The starting design is a 114-residue nanobody (VHH) modelled against an MmcQ/YjbR family DNA-binding protein from Acidobacteriaceae. Residues are numbered sequentially along each chain, not by an antibody numbering scheme.

Target sequence: MDAERARAFLLKMPHVVETLQWGNNLVFWVGDKAIGGKMFVLIDLDRGDKAIVSYAAGPERYGELLELDGLIPAPYMARIFWVAAGHWGAHKDSDWERELTAAYELTMRKLPPKVVRVLALPAAERKRVVAAARKAAKAKR

Starting design: QVQLVETGGGLVQPGGSLRLSCTASGFTFRLYLMTWYRQAPGKQRELVAVINGDGSRTNYTDSVRGRFTISRDNTKNMVYLQMNSLKPEDTAVYYCNVSGRDSWGQGTQVTVSS

Backbone model:
């Protein structure tokens, strides 16, 4: 696994949106950020010392995952039960796909009802709502 | 590619019940929000119900809340709509939809008339 393959895998899942934030970090959301979507994966393109990829593990699996070699509490996100890896070798490819899919499913389950209703809209209407929300967010800068 | 087939529509009297089914294929079913929509003649298509991937969250438009129940079976790639206490204003073509793919079936007609 590497950043490009992980990115390609994540973007195949429904309603996943990618943003570039906090310098050179790729952030992946379930639902657009502008409508209140939630982050579930972060990839550090600057190749940080201890964390190149972080993901939502959830309270049930957090402790178990931290027992694995190569996994640490995610910087700045440990108290929301995120874990991080310092290298892609912390999991084999199939384990990465399972972990990133589990992070997606956990995050989808936690979406606020108002976000779920936007995601349920027909594609044309959903695109208009998201575009309006993005425009409103840009105007506040 | 994505295929959605609705069944279970028909003619019922007011107060009656129907169960709609939607068979889905061509995508990873358990990851997708599934919805039921309806369209009455001369009206815009409206959302009826939505269910998330693992079935843990549902939502309904106000006019059907308490009367309709959306469910899914991820082992069979099926979505259901149980419709109870049917009213003439529920008369419409009902469609299931994959919210991530903007894919629609052909629909199934529900007619509530005495």
């Amino acid at each position: 696994m590497d950043a490009e393959r992980a990115r390609a895998f994540l973007l195949k899942m429904p309603h996943v949106v990618e943003t570039l934030q906090w310098g050179n970090n790729l952030v992946f959301w379930v639902g657009d950020k502008a409508i209140g979507g939630k982050m579930f994966v972060l990839i550090d393109l600057d190749r940080g010392d201890k964390a190149i990829v972080s993901y939502a593990a959830g309270p049930e699996r957090y402790g178990e995952l931290l027992e694995l070699d190569g996994l640490i509490p995610a910087p700045y996100m440990a108290r929301i039960f995120w874990v991080a890896a310092g290298h892609w070798g912390a999991h084999k490819d199939s384990d990465w796909e399972r972990e990133l899919t589990a992070a997606y499913e956990l995050t989808m389950r936690k979406l606020p009802p108002k976000v779920v209703r936007v995601l349920a809209l027909p594609a044309a209407e959903r695109k208009r709502v998201v575009a309006a929300a993005r425009k409103a967010a840009k105007a506040k800068r | 590619q994505v295929q959605l087939v609705e069944t279970g529509g028909g003619l019922v009297q007011p107060g009656g019940s129907l169960r709609l089914s939607c068979t889905a294929s061509g995508f990873t079913f358990r990851l997708y929000l599934m919805t039921w929509y309806r369209q009455a003649p001369g009206k815009q298509r409206e959302l009826v119900a939505v269910i998330n991937g693992d079935g843990s969250r549902t939502n309904y438009t106000d006019s059907v809340r308490g009367r309709f129940t959306i469910s899914r079976d991820n082992t069979k790639n099926m979505v259901y709509l149980q419709m109870n206490s049917l009213k003439p204003e529920d008369t419409a073509v009902y469609y299931c939809n994959v919210s991530g793919r903007d894919s629609w079936g052909q629909g199934t007609q529900v007619t509530v008339s005495s």

The nanobody sits on a mostly helical surface of the target and on an adjoining loop that carries Pro14 and His15. In CDR1, Arg30 forms a salt bridge with target Glu105, and Leu31 lies against target Pro14, Tyr104 and Glu105. Binder Tyr32, Leu33 and Thr35 rest on target Pro14, Leu119 and Ala120, respectively. In CDR2, Val50 also meets target Ala120, while Asp54 pairs with the charge of target Arg109 and Arg57 hydrogen-bonds to its backbone.

In CDR3, Ser99 touches target Ala120 and forms hydrogen bonds with target His15, Leu119 and Arg126, and Asp102 lies against target Ala123. From the framework, Tyr37 and Trp104 contact target Pro122, with Tyr37 also bonding to the backbone of target Ala120.

All structures and effects on binding described here come from computation, and none has been measured. Each step makes one replacement in the best design so far and is compared with that design.

## Step 1: G100K

G100K is predicted to reduce affinity. Binder Gly100, in CDR3, only grazes target Pro14, His15 and Arg126, and the lysine variant cannot be placed on the target with confidence. A long, positively charged side chain may be hard to accommodate here, or the loop may depend on the backbone freedom of glycine. The starting design is retained.

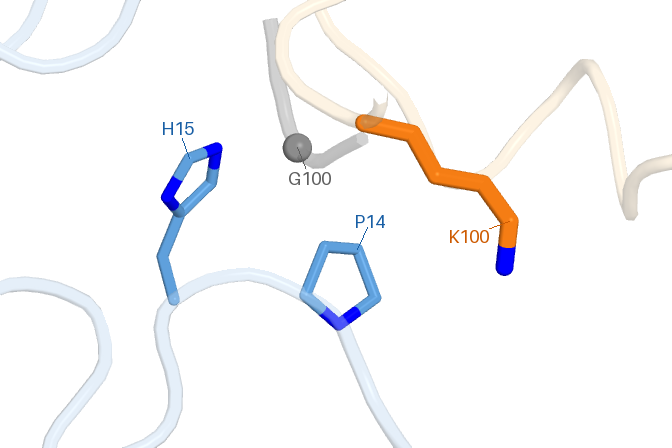
G100K near target Pro14 and His15, with the old side chain in gray, the new one in orange and target residues in blue. In every panel, a dashed line is a polar contact in that particular model; some don't hold up in repeat predictions, and the text doesn't count them.

## Step 2: G100S

The G100S variant gives a predicted loss of affinity. Serine is small and uncharged, yet it too leaves the model without a reliable binding pose. Lysine's length and charge are therefore unlikely to be the whole explanation, and a preference for glycine itself becomes more plausible. Gly100 stays.

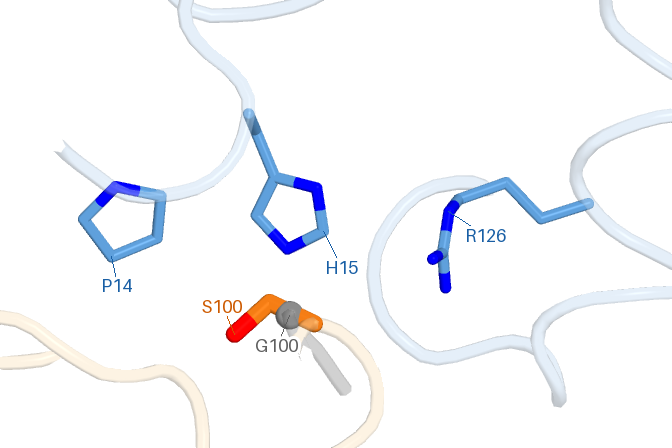
G100S with target Pro14, His15 and Arg126.

## Step 3: T35N

With T35N, computed binding is weaker than that of the best design so far. Binder Thr35, in CDR1, rests against target Ala120, whose methyl group offers no partner for the polar amide of asparagine. That mismatch may matter, but the variant's pose is too uncertain for new contacts to be assigned. Threonine is kept.

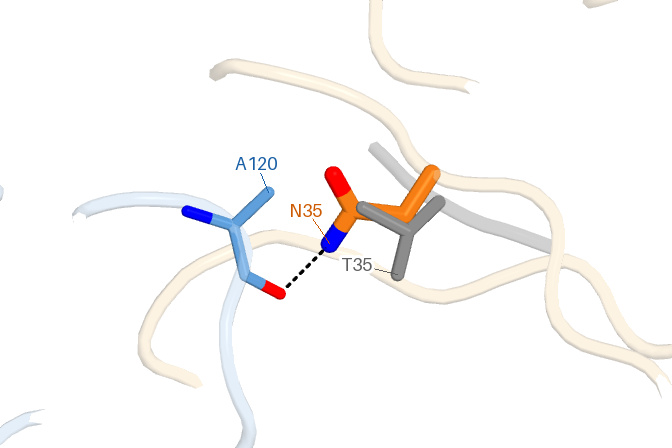
T35N beside target Ala120.

## Step 4: L33I

L33I is predicted to enhance affinity greatly. Binder Leu33, in CDR1, contacts only target Leu119, whereas isoleucine lies against Met108, Val116, Leu119 and Ala120. The two side chains have the same size and similar hydrophobicity, so the gain probably comes from shape: branching closer to the backbone seems to fit this nonpolar helical patch better.

The improvement comes despite two losses elsewhere. Binder Ser99 gives up its hydrogen bond to the backbone of target Leu119, and binder Trp104 leaves target Pro122. L33I is carried forward.

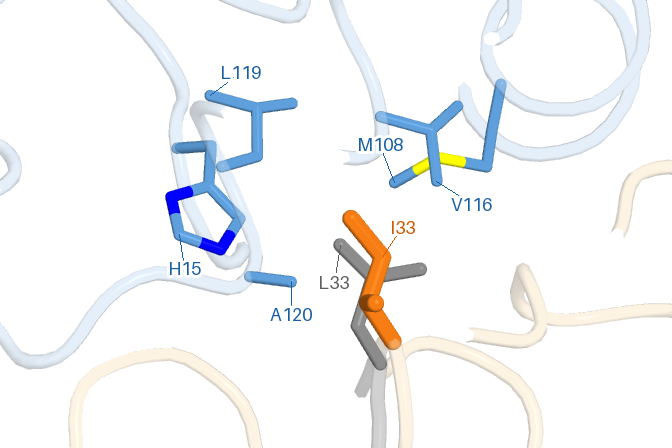
L33I among target His15, Met108, Val116, Leu119 and Ala120.

## Step 5: R30S

R30S is assessed as strongly affinity-reducing in the model. Binder Arg30 forms a salt bridge with target Glu105, and serine has neither the charge nor the reach to reproduce it. No dependable pose emerges for the variant, which suggests that this ion pair helps to position CDR1. The L33I design remains the best so far.

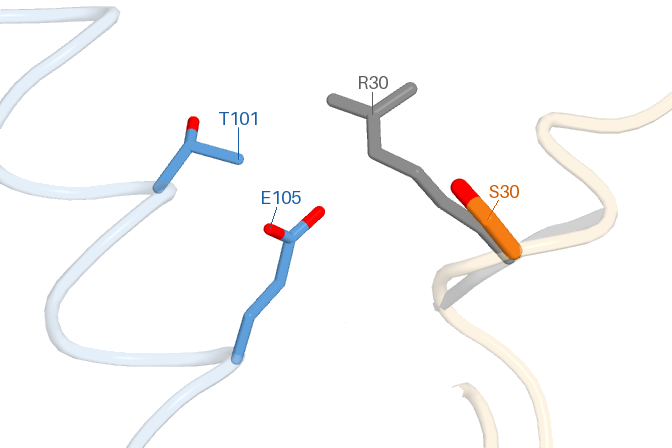
R30S near target Thr101 and Glu105.

## Step 6: R57V

The R57V variant gives a large predicted gain in affinity. Binder Arg57, in CDR2, hydrogen-bonds to the backbone of target Arg109. Valine cannot make that bond and instead settles against target Pro113 and Val116, extending the nonpolar contact around Ile33.

A compact hydrophobic group apparently serves better here than a long, flexible one. Removing a positive charge from the vicinity of target Arg109 and Lys110 may also help, although this step does not separate the two effects. R57V joins L33I in the best design so far.

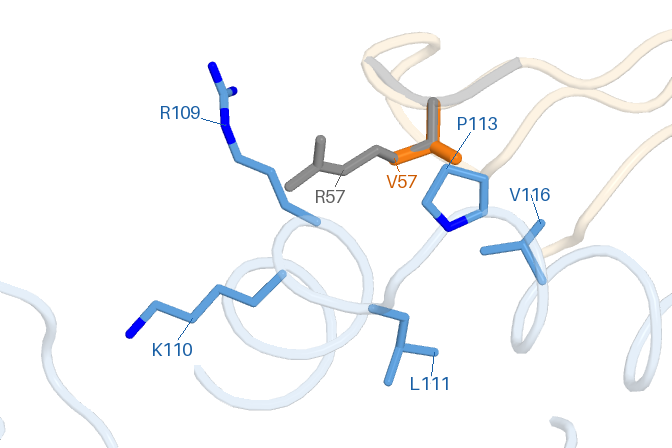
R57V with target Arg109, Lys110, Leu111, Pro113 and Val116.

## Step 7: N52G

With N52G, modelled binding falls below that of the best design so far. Although polar, binder Asn52 in CDR2 fits against target Met108 and Val116, and glycine retains only a faint contact with Val116. The backbone of binder Leu31 gains a hydrogen bond to target Tyr104, but this apparently does not make up for the uncovered hydrophobic surface. Asn52 is retained.

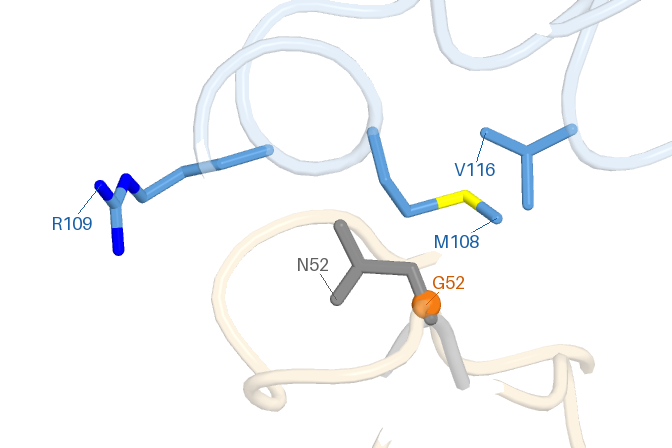
N52G with target Met108, Arg109 and Val116.

## Step 8: T35Y

T35Y is expected to diminish affinity sharply. In the current design, binder Thr35 makes only marginal contact with target Ala120, and the tyrosine variant has no well-defined pose. A light contact need not imply spare room, and the aromatic ring may crowd the target helix. Together with T35N, the result suggests a preference for a compact side chain like that of threonine, which is kept.

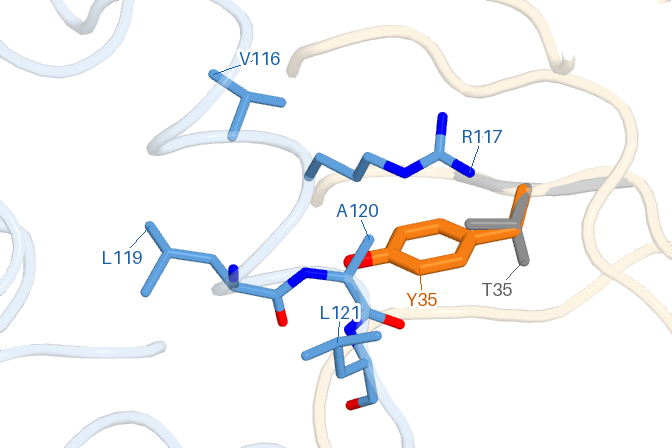
The T35Y variant laid onto the earlier design's pose, with target Val116, Arg117, Leu119, Ala120 and Leu121.

## Step 9: L31F

L31F is computed to be affinity-reducing. Binder Leu31, in CDR1, sits where a target loop meets a helix, touching Met13, Pro14, Tyr104 and Glu105. Phenylalanine keeps all of these partners, reaches target Thr101 and adds a hydrogen bond from its backbone to target Tyr104. The contacts alone do not explain the decline, though a rigid ring may fit less comfortably than leucine. The replacement is not adopted.

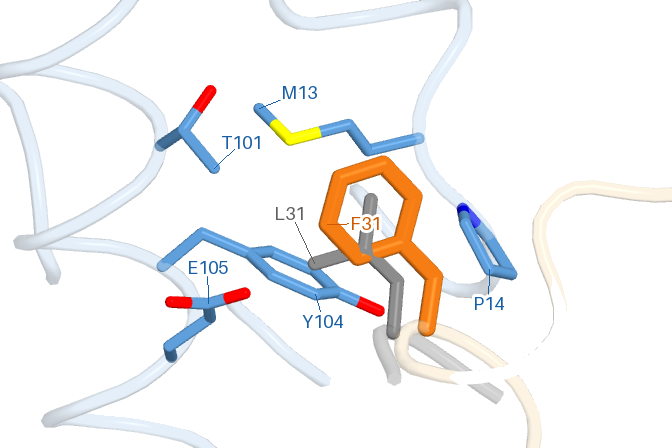
L31F among target Met13, Pro14, Thr101, Tyr104 and Glu105.

## Step 10: L31Y

The L31Y variant gives a large predicted loss of affinity. Tyrosine touches target Pro14 and Thr101 but loses leucine's contacts with Met13, Tyr104 and Glu105. It differs from phenylalanine only by a hydroxyl, whose extra length and polarity may keep the ring from seating in the site. Both aromatic residues fare worse than Leu31, which stays.

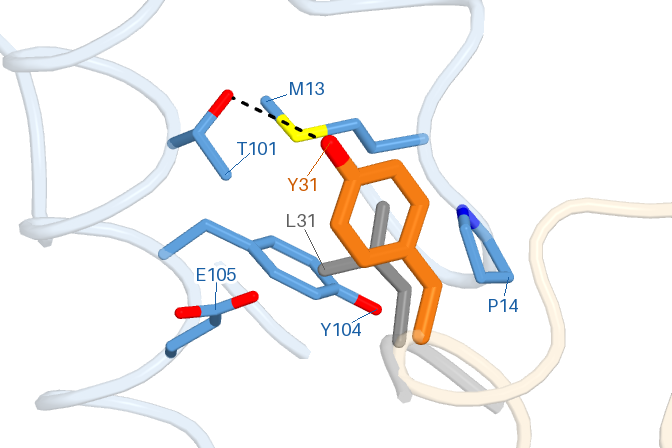
L31Y with target Met13, Pro14, Thr101, Tyr104 and Glu105.

## Step 11: G100L

G100L has weaker predicted binding than the best design so far. In this background, binder Gly100 brushes target Leu119, Leu121, Ala123 and Arg126, while leucine lies against target Pro14 and His15 instead. The new hydrophobic contact brings no net benefit. Charged, small polar and nonpolar replacements have now all scored below glycine, consistent with CDR3 needing its flexibility or minimal bulk. Gly100 is retained.

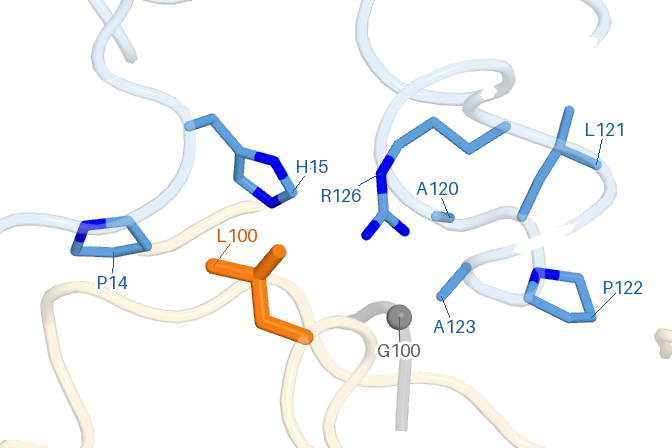
G100L with target Pro14, His15, Ala120, Leu121, Pro122, Ala123 and Arg126.

## Step 12: D102Q

D102Q seems, by computation, to diminish affinity. Binder Asp102, in CDR3, hydrogen-bonds to the backbone of target Ala123, whereas glutamine makes no persistent contact with the target. Ala123 lies at the start of a helix, where exposed backbone NH groups often suit a short, negatively charged side chain.

Binder Tyr37 and Ser99 gain hydrogen bonds to the backbones of target Ala120 and Leu119, respectively, but these do not appear to compensate. Asp102 is kept.

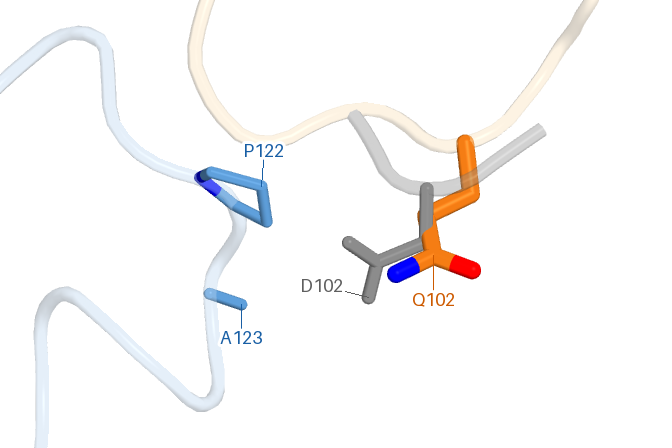
D102Q beside target Pro122 and Ala123.

## Step 13: D54L

D54L is predicted to be strongly affinity-reducing. Binder Asp54, in CDR2, both lies against target Arg109 and forms a salt bridge with it. Leucine still touches Arg109 and also reaches target Glu105, but it places a nonpolar group beside charged residues and pairs with neither. The missing salt bridge is the likely cost.

The Tyr37 and Ser99 hydrogen bonds seen with D102Q appear again, and binder Tyr37 also meets target Pro122, without rescuing the variant. Asp54 stays.

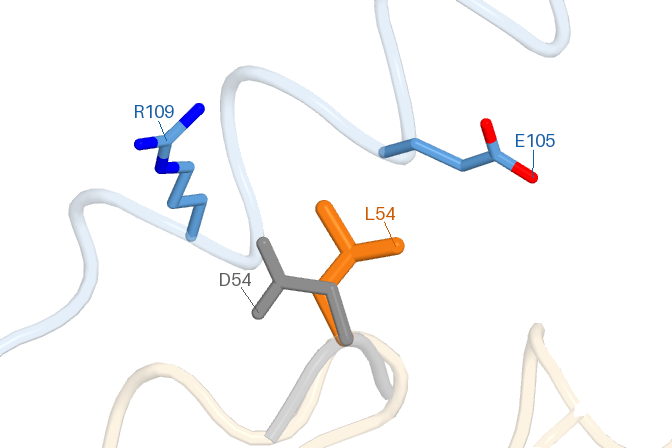
D54L with target Glu105 and Arg109.

## Step 14: S56E

The S56E variant shows a large drop in predicted affinity. Binder Ser56, in CDR2, is only just in contact with target Arg109. Glutamate could in principle pair with that arginine, but it forms no lasting target contact, and binder Tyr37 and Ser99 gain the same contacts as with D54L.

These changes do not account for the size of the loss. One possibility is that a further negative charge near binder Asp54 disturbs the loop. Ser56 is retained.

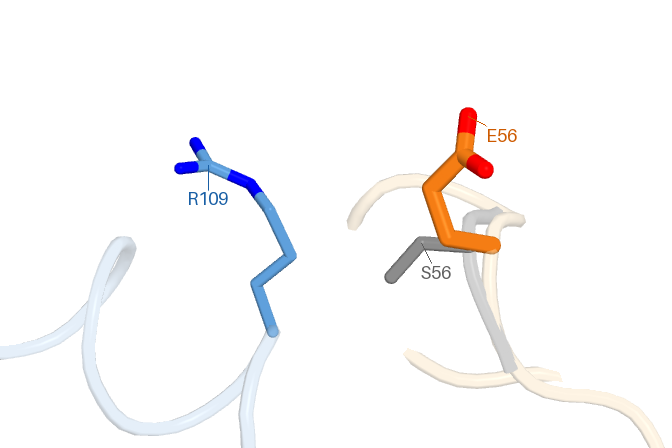
S56E near target Arg109.

## Step 15: R30T

With R30T, computed binding is weaker than that of the best design so far. The salt bridge from binder Arg30 to target Glu105 disappears, and threonine finds no stable partner in its place. Binder Asn52 also loses its contact with target Val116. As with serine, a short neutral side chain appears unable to stand in for the long, charged arginine, and the replacement is not adopted.

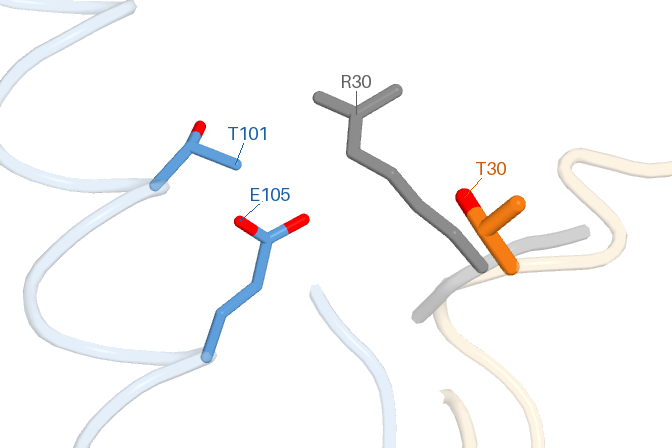
R30T near target Thr101 and Glu105.

## Final design and the preferences of the target

The best design overall is L33I/R57V. Its predicted binding is far stronger than that of the starting design, and its interface is modelled with confidence.

Final design: QVQLVETGGGLVQPGGSLRLSCTASGFTFRLYIMTWYRQAPGKQRELVAVINGDGSVTNYTDSVRGRFTISRDNTKNMVYLQMNSLKPEDTAVYYCNVSGRDSWGQGTQVTVSS

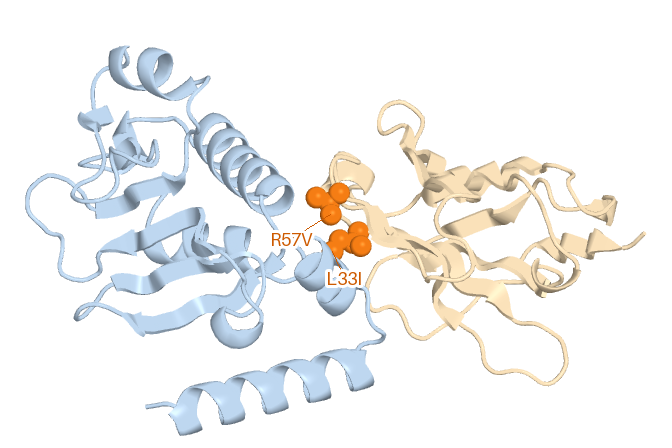
The whole final complex, with the target in pale blue, the binder in pale orange and the side chains that differ from the start as orange spheres.

The predictions favor close coverage of the target's nonpolar patch at Met108, Pro113, Val116, Leu119 and Ala120. On the binder, this calls for the beta-branched hydrophobic residues Ile33 and Val57, supported by Asn52 and Val50. Leucine at binder position 31 suits the neighbouring site around target Pro14 and Tyr104.

Around this core, the models favor complementary charges, with binder Arg30 facing target Glu105 and binder Asp54 facing target Arg109, and a short acidic Asp102 bonding to the backbone of target Ala123. Binder Ser99 bonds to target His15, Tyr32 rests on target Pro14, and Leu47 and Asn59 engage target Arg117, although none of these four binder positions was varied.

The predictions disfavor aromatic rings at binder position 31, asparagine or tyrosine in place of Thr35, glycine at 52, glutamate at 56 and each side chain tried in place of Gly100. They also disfavor giving up either salt bridge. On this surface, well-fitted side chains and preserved charge pairs appear to matter more than added bulk or extra contacts.